Q: How can a small protein cover a site that mixes oily side chains with arginines and small polar groups? Burying the oily parts is favorable, but polar groups stripped of water need new partners. The target is a pentatricopeptide repeat-containing protein from Saliceae, or possibly one domain of it, and the design is a 64-residue minibinder.

Target: MPDRNGVTWACLISGYTRNGMPENACGVLKEMIFEGFLPNRFAFGSAIRACQESELCGIQLGMQIHGLILKSPYANDASLCNVLISMYGKYLGYIDHARSVFDEIEIRNSISWNSIVSVYSQRGDAASCFELFSSMQTTNSDACEN

Starting binder: SRREEILEEAREILLSANPDWTEDQVDDFIDFHIDIFSADDDDDDDDEDEALENFHEALVEDFA

Here is the predicted structure of the unmutated complex.
Amino acid sequence: MPDRNGVTWACLISGYTRNGMPENACGVLKEMIFEGFLPNRFAFGSAIRACQESELCGIQLGMQIHGLILKSPYANDASLCNVLISMYGKYLGYIDHARSVFDEIEIRNSISWNSIVSVYSQRGDAASCFELFSSMQTTNSDACEN
Amino acid sequence: SRREEILEEAREILLSANPDWTEDQVDDFIDFHIDIFSADDDDDDDDEDEALENFHEALVEDFA
């Protein structure tokens, strides 16, 4: 069992993700946790991407990984939340999950805002896009307030 | 450039943690994870720069 460290696990997961094998990517992530290793943001991120690219069981695996992220130090990490937003936004019945993830981001970045707007824009939901633009302007106003 | 400096540091960190990796494996890791950090709806310029910074921050935290 030599040479298994956090980067080695992430590399293995990304290999499965690049080959379109989300069940294998998820399985490696679970094995990593079972062996006592905390998945890093690279391992979580690539496993979520694999689920997003799956047509059949990707959302169920993605929700399992989301639950694992919630138990980790990265529960409110903007980069992982952005990946989750994109994954949930792919599935018709999960737009509310994407919005909940967006709402829980600790410190949102431009990718956070673009990701959630894209989710609604792809569905033609202009009202939600305008509401999000309004929220973004208020947030920026507060940041610049003196 | 700052982009080049970040990428050069990322290569050094990854090679130090994985001395058996080839240059191709290092470059593949970097490119793949920057793309992930850009999420689905990346634009070419501003989102890529932010994704690069977020990737770098995560990499340093993992291997510091």

A: Each replacement is judged against the current lead, initially that starting binder. All the structures and binding outcomes here are predicted, not measured.

Q: Is predicted binding worse or better with E50W?

A: Worse. In binder helix 3, E50 rests against target N109 and I111 and hydrogen-bonds to S110. Tryptophan gives up these contacts and only grazes target S79, so its bulk appears to buy little.

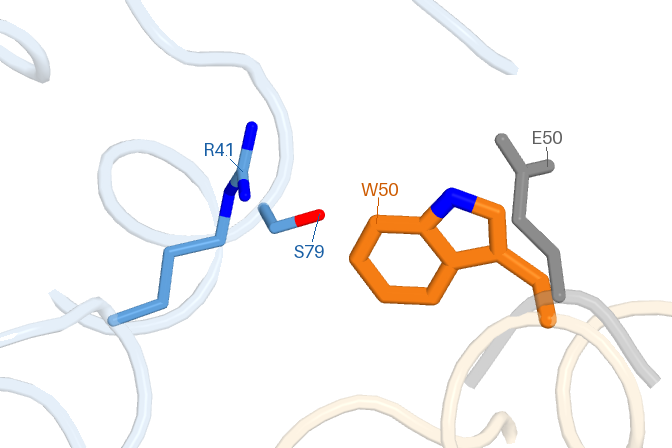
E50W near target R41 and S79, with the old binder overlaid on the new pose, the old side chain gray, the new orange and target residues blue. Only one of the repeated predictions is pictured each time, with dashes for its possible hydrogen bonds; the text counts only contacts that most of the models share.

Q: Should we expect looser binding after S38W with D47T?

A: Yes, looser. Binder loop position 38 only brushes target I111 either way. In helix 3, T47 still touches I111 but loses aspartate's hydrogen bonds to target S110 and N114. Either replacement could be responsible.

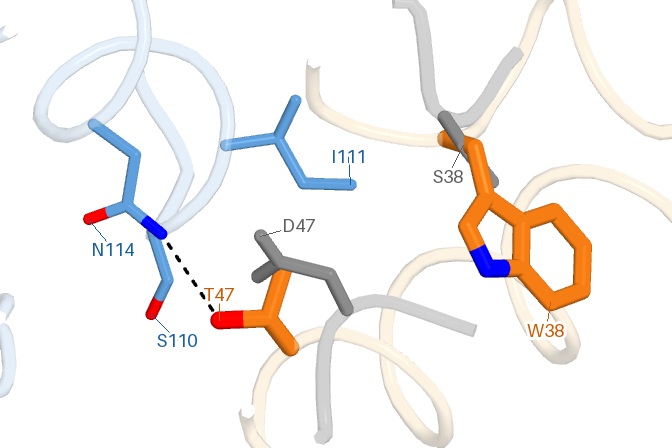
D47T and S38W with target S110, I111 and N114.

Q: Does D47F improve predicted binding?

A: No, it is neither better nor worse. Phenylalanine lies against target S110, I111 and N114, and this packing may offset the two lost hydrogen bonds. D47 stays.

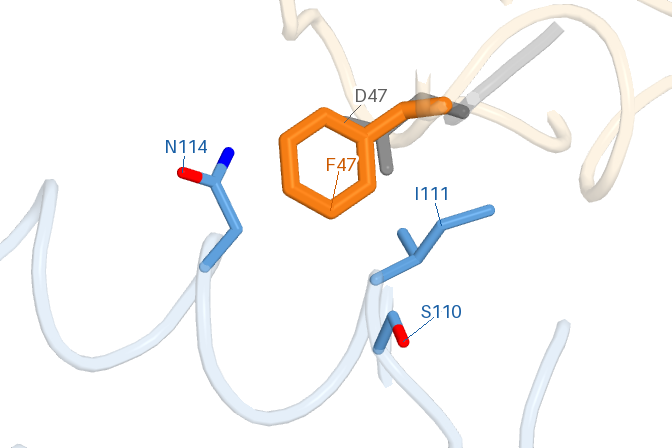
D47F with target S110, I111 and N114.

Q: Would D47Y bind better or worse than the current lead?

A: About the same, by prediction. Tyrosine covers the same three target residues and keeps a hydrogen bond to N114. This patch seems to accept a ring as readily as a carboxylate, and the lead is unchanged.

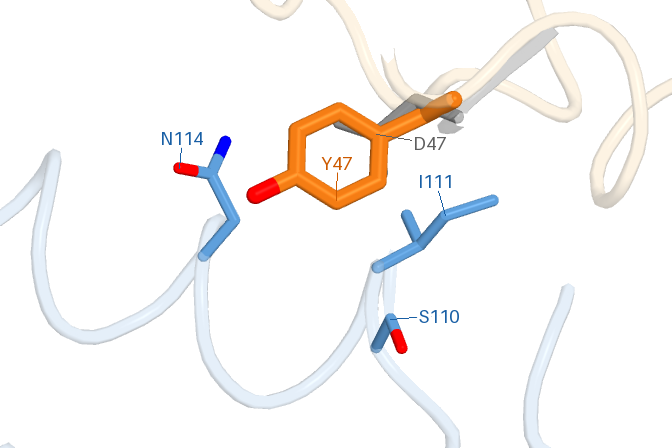
D47Y with target S110, I111 and N114.

Q: Is modelled binding worse or better with I36S and D41E?

A: Far worse. In binder helix 2, I36 sits against target G45, S46, R49 and V83, while binder loop residue D41 has no steady partner. The variant cannot be placed reliably, so its contacts are unknown. Losing isoleucine's nonpolar surface is a plausible cause.

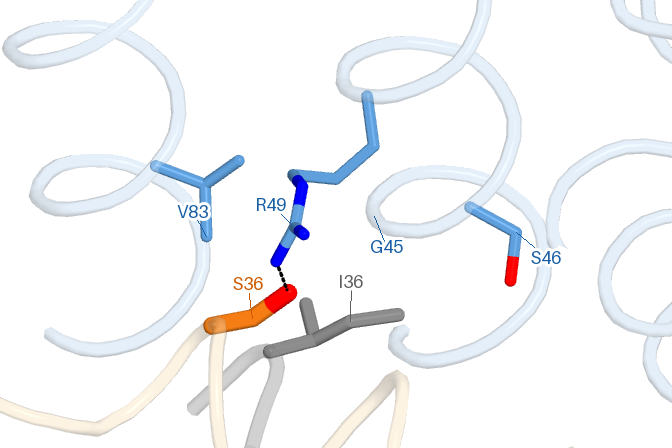
I36S with target G45, S46, R49 and V83.

Q: Will the target be held less tightly after I36Y and F63L?

A: Yes, less tightly in the prediction. Of isoleucine's four target partners, Y36 keeps only R49, and binder D35 loses its salt bridge to that arginine. In helix 3, L63 adds target N40 and F42 to the existing V7 contact. That suggests, without proving, that tyrosine fits poorly at 36.

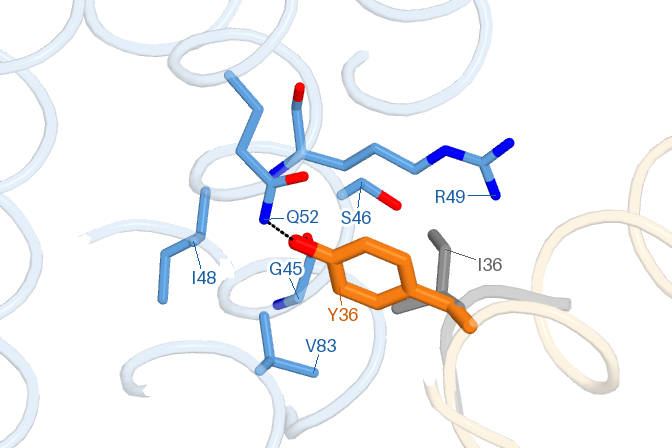
I36Y with target G45, S46, R49 and V83.

Q: Is F37Y with A58Y a predicted improvement?

A: No, a regression. In helix 2, Y37 keeps target F42 and S79, adds V83 and hydrogen-bonds to the R41 backbone. In helix 3, Y58 keeps target R41 and F42 and adds hydrogen bonds to D77 and S79. Binder D62 loses a hydrogen bond to target N40, but the contacts do not readily explain the decline.

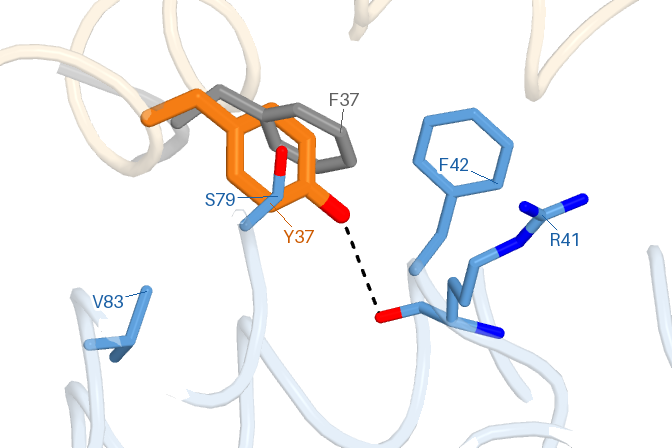
F37Y with target R41, F42, S79 and V83.

Q: Would N54Y bind better or worse than the current lead?

A: Better, by prediction, and it becomes the current lead. In helix 3, N54 only skims target S79, N109 and I111. Tyrosine settles against target R41, D77 and S79 and hydrogen-bonds to D77. Its ring probably spans a gap that asparagine cannot, bringing a hydroxyl to the carboxylate.

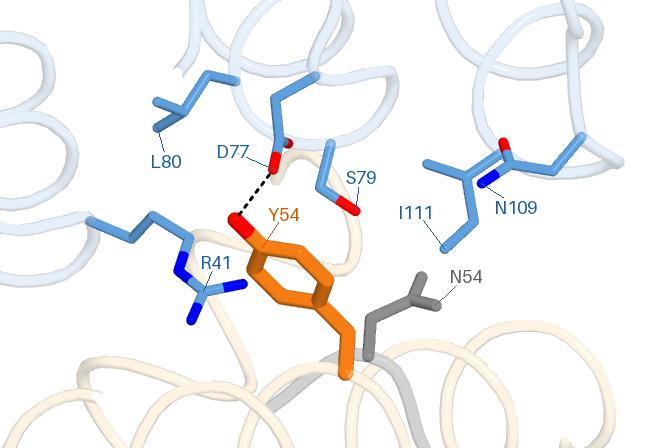
N54Y with target R41, D77, S79 and their neighbors.

Q: Is computed binding worse or better with Y54D and F63E?

A: Far worse. D54 touches target S79 and hydrogen-bonds to N109, but lets go of R41 and D77. E63 loses phenylalanine's hold on target V7, C11 and F42. Both replacements trade a packed ring for a charge, and both may contribute.

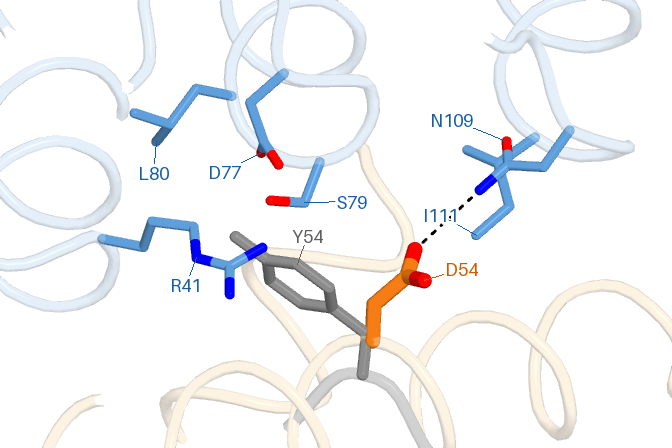
Y54D with target R41, D77, S79 and N109.

Q: Should we expect looser binding after E48A with Y54D?

A: Yes, much looser. Position 48 in helix 3 has no steady target contact before or after, while D54 merely grazes target S79 and N109. Losing tyrosine's packing and its hydrogen bond to target D77 is the likelier cause.

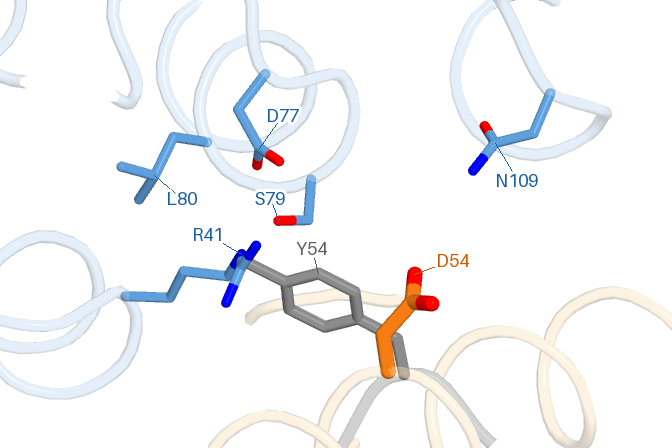
Y54D with target R41, D77, S79, L80 and N109.

Q: Does A58N improve modelled binding?

A: No, it is a step back. Asparagine keeps alanine's contacts with target R41 and F42 and adds a hydrogen bond to R41, but binder D62 loses its salt bridge to that arginine. A larger side chain here may disturb its neighbors.

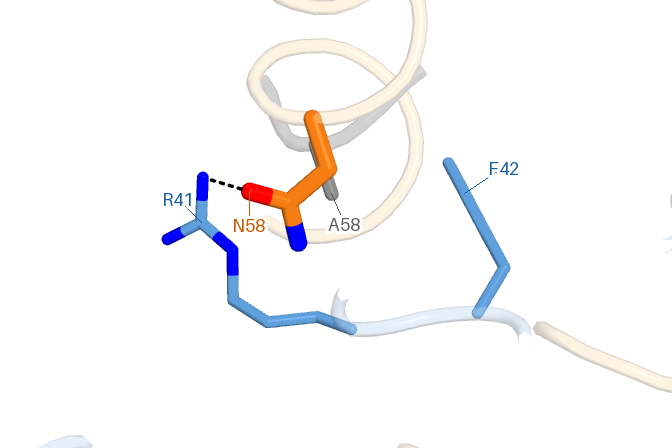
A58N with target R41 and F42.

Q: Would F55V with A58G bind better or worse than the current lead?

A: Far better, by prediction, and both join Y54 in the lead. In helix 3, V55 retains the contact with target F42, while G58 nearly withdraws from R41 and F42. Binder F37 leaves target F42 and gains R41, S79 and L80. The smaller residues may let that ring settle better, though neither can be credited alone.

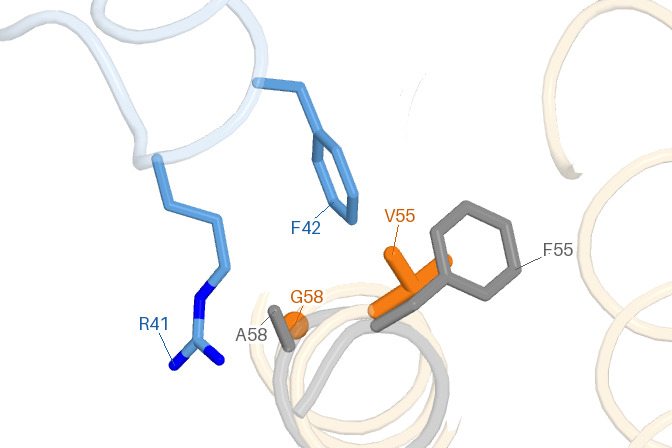
A58G and F55V with target R41 and F42.

Q: Is predicted binding worse or better with I36V and D43E?

A: Neither, so the lead stands. Valine keeps isoleucine's contacts with target G45, R49 and V83, suggesting that a slightly smaller branched side chain suffices. Binder loop position 43 has no steady partner in either form.

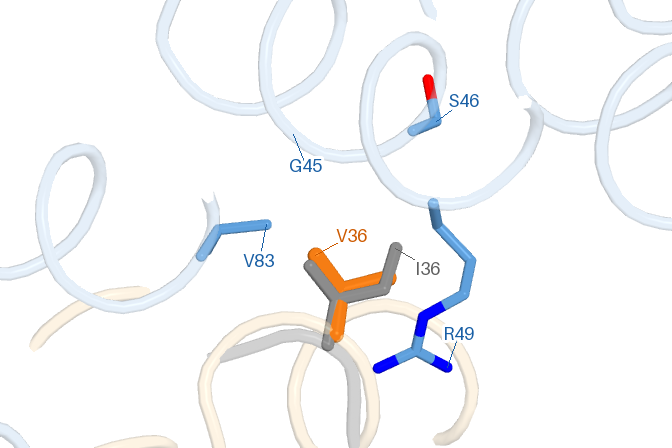
I36V with target G45, S46, R49 and V83.

Q: Will the target be held less tightly after H33D and G58A?

A: Yes, less tightly in the model. In helix 2, D33 touches target F42 as histidine does, and A58 meets F42 more fully than glycine. However, binder F37 and E57 lose packing against target R41, and binder Y54 loses its backbone hydrogen bond to it. The added methyl may crowd this area, or the new charge may suit it poorly.

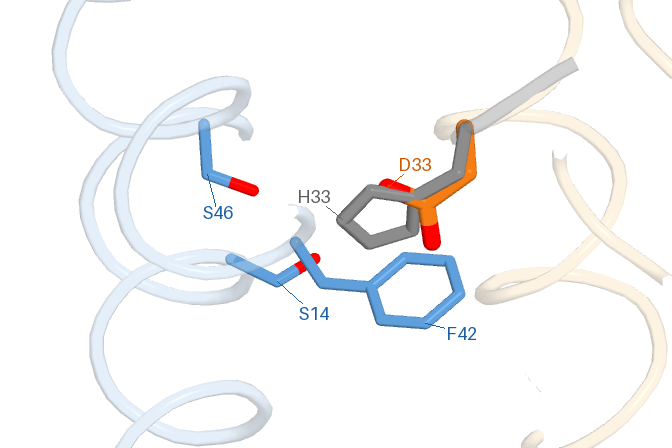
H33D with target S14, F42 and S46.

Q: Is N18W with G58Y a predicted improvement?

A: No, a large regression. Both original residues hardly reach the target. In the binder loop, W18 now meets target N5 and V7 and hydrogen-bonds to T8. Y58 lies against target R41, F42 and S79 and hydrogen-bonds to D77 and S79. Yet binder F29 loses target S14 and binder F37 loses target L80, so the added bulk may unseat better contacts.

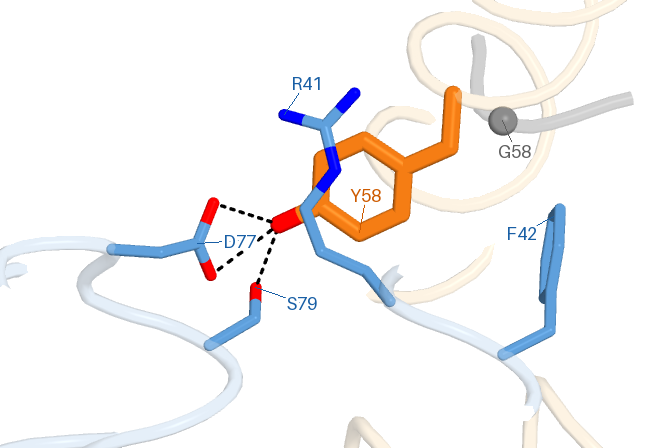
G58Y with target R41, F42, D77 and S79.

Q: Would F29L with E57S bind better or worse than the current lead?

A: Far worse, by prediction. In helix 2, F29 covers target C11, S14 and F42, whereas leucine only skims the surface. In helix 3, S57 swaps glutamate's packing and salt bridge with target R41 for a hydrogen bond. Either loss could matter.

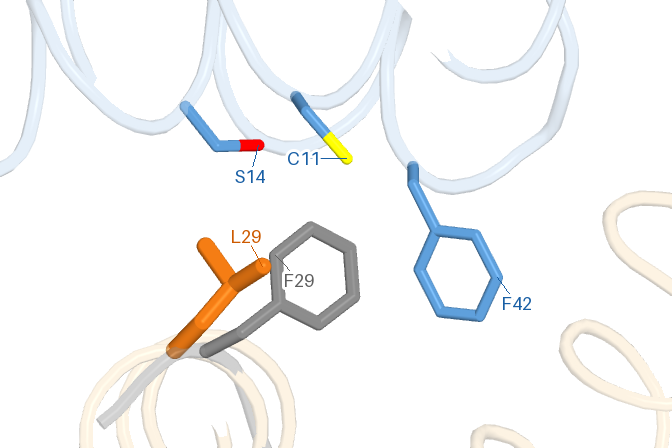
F29L with target C11, S14 and F42.

Q: Is modelled binding worse or better with F32D and Y54W?

A: Far worse, and the binder shifts position. In helix 2, F32 spans target S14, T17, R18 and R49, while aspartate offers only a salt bridge to R18. W54 keeps tyrosine's packing partners and adds target F42, but hydrogen-bonds to S79 in place of D77 and R41. The two effects cannot be separated here.

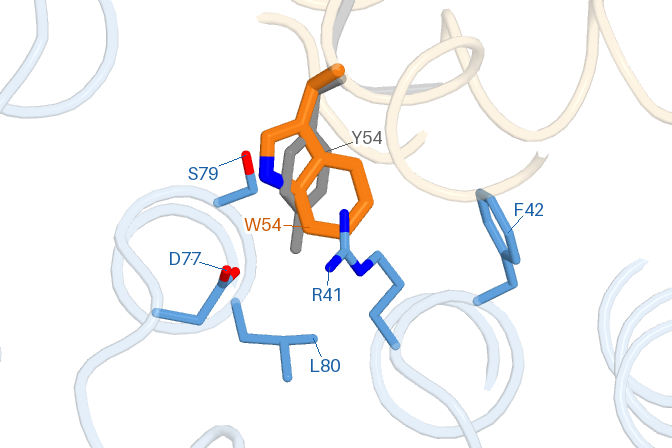
Y54W with target R41, F42, D77 and S79.

Q: Should we expect looser binding after D47L and Y54Q?

A: Yes, much looser. L47 touches target S110, I111 and N114 without aspartate's hydrogen bonds, and Q54 retains only target S79. Since D47F makes a similar trade harmlessly in the starting binder, suspicion falls on the loss of tyrosine.

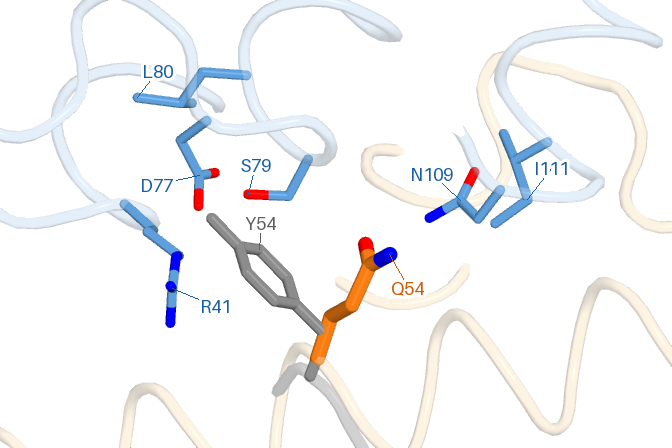
Y54Q with target R41, D77, S79 and their neighbors.

Q: Does F32A improve predicted binding?

A: No, it is a large setback. Alanine loses the ring's contacts with target S14, T17, R18 and R49. The binder shifts, and its F29, D35 and I36 lose contacts with target S14, R49 and V83, respectively. This single replacement suggests that F32 holds helix 2 in place.

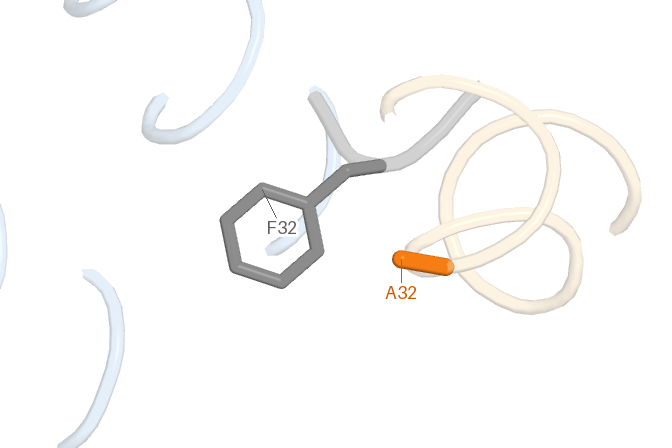
F32A, with the old binder overlaid on the new pose and no target residue close enough to draw.

Q: Which design comes out best overall?

A: The one carrying N54Y, F55V and A58G. It is predicted to bind far better than the start, with a confidently modelled interface.

Final binder: SRREEILEEAREILLSANPDWTEDQVDDFIDFHIDIFSADDDDDDDDEDEALEYVHEGLVEDFA

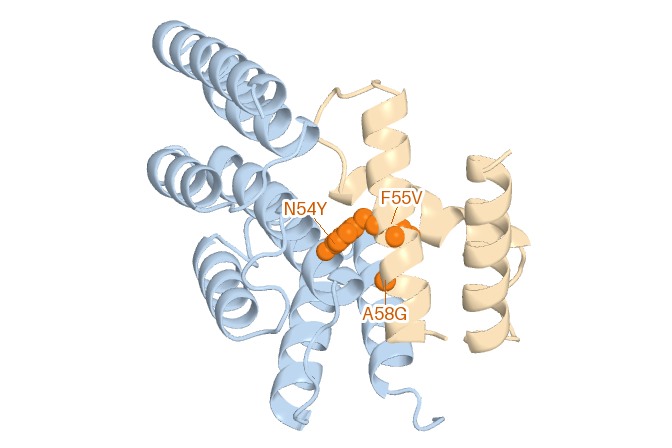
The final complex, with the target pale blue, the binder pale orange and side chains that differ from the start as orange spheres.

Q: What does this target want from a binder?

A: The predictions favor a nonpolar face on binder helix 2: F32 across target S14, T17, R18 and R49, with F29 and F37 nearby and a compact, branched isoleucine or valine at 36. On helix 3, they favor tyrosine at 54, reaching target D77, along with the small pair V55 and G58 beside target R41 and F42. Binder F63 covers target V7, C11 and F42. The evidence is cleanest for F32 and Y54, where single replacements isolate the effect.

Around these, acidic binder residues meet the target's positive charges: D28 with R18, D35 with R49, D40 with K90, and E57 and E61 with R41. Binder E50 fares better than tryptophan, while position 47 accepts aspartate, phenylalanine or tyrosine.

The predictions argue against removing the rings at binder 32 and 54 or adding bulk at 58. Less directly, they discourage losing the rings at 29 and 63 or placing serine or tyrosine at 36. They also favor judging a side chain by its effect on its neighbors, since it can gain contacts while the whole design fares worse.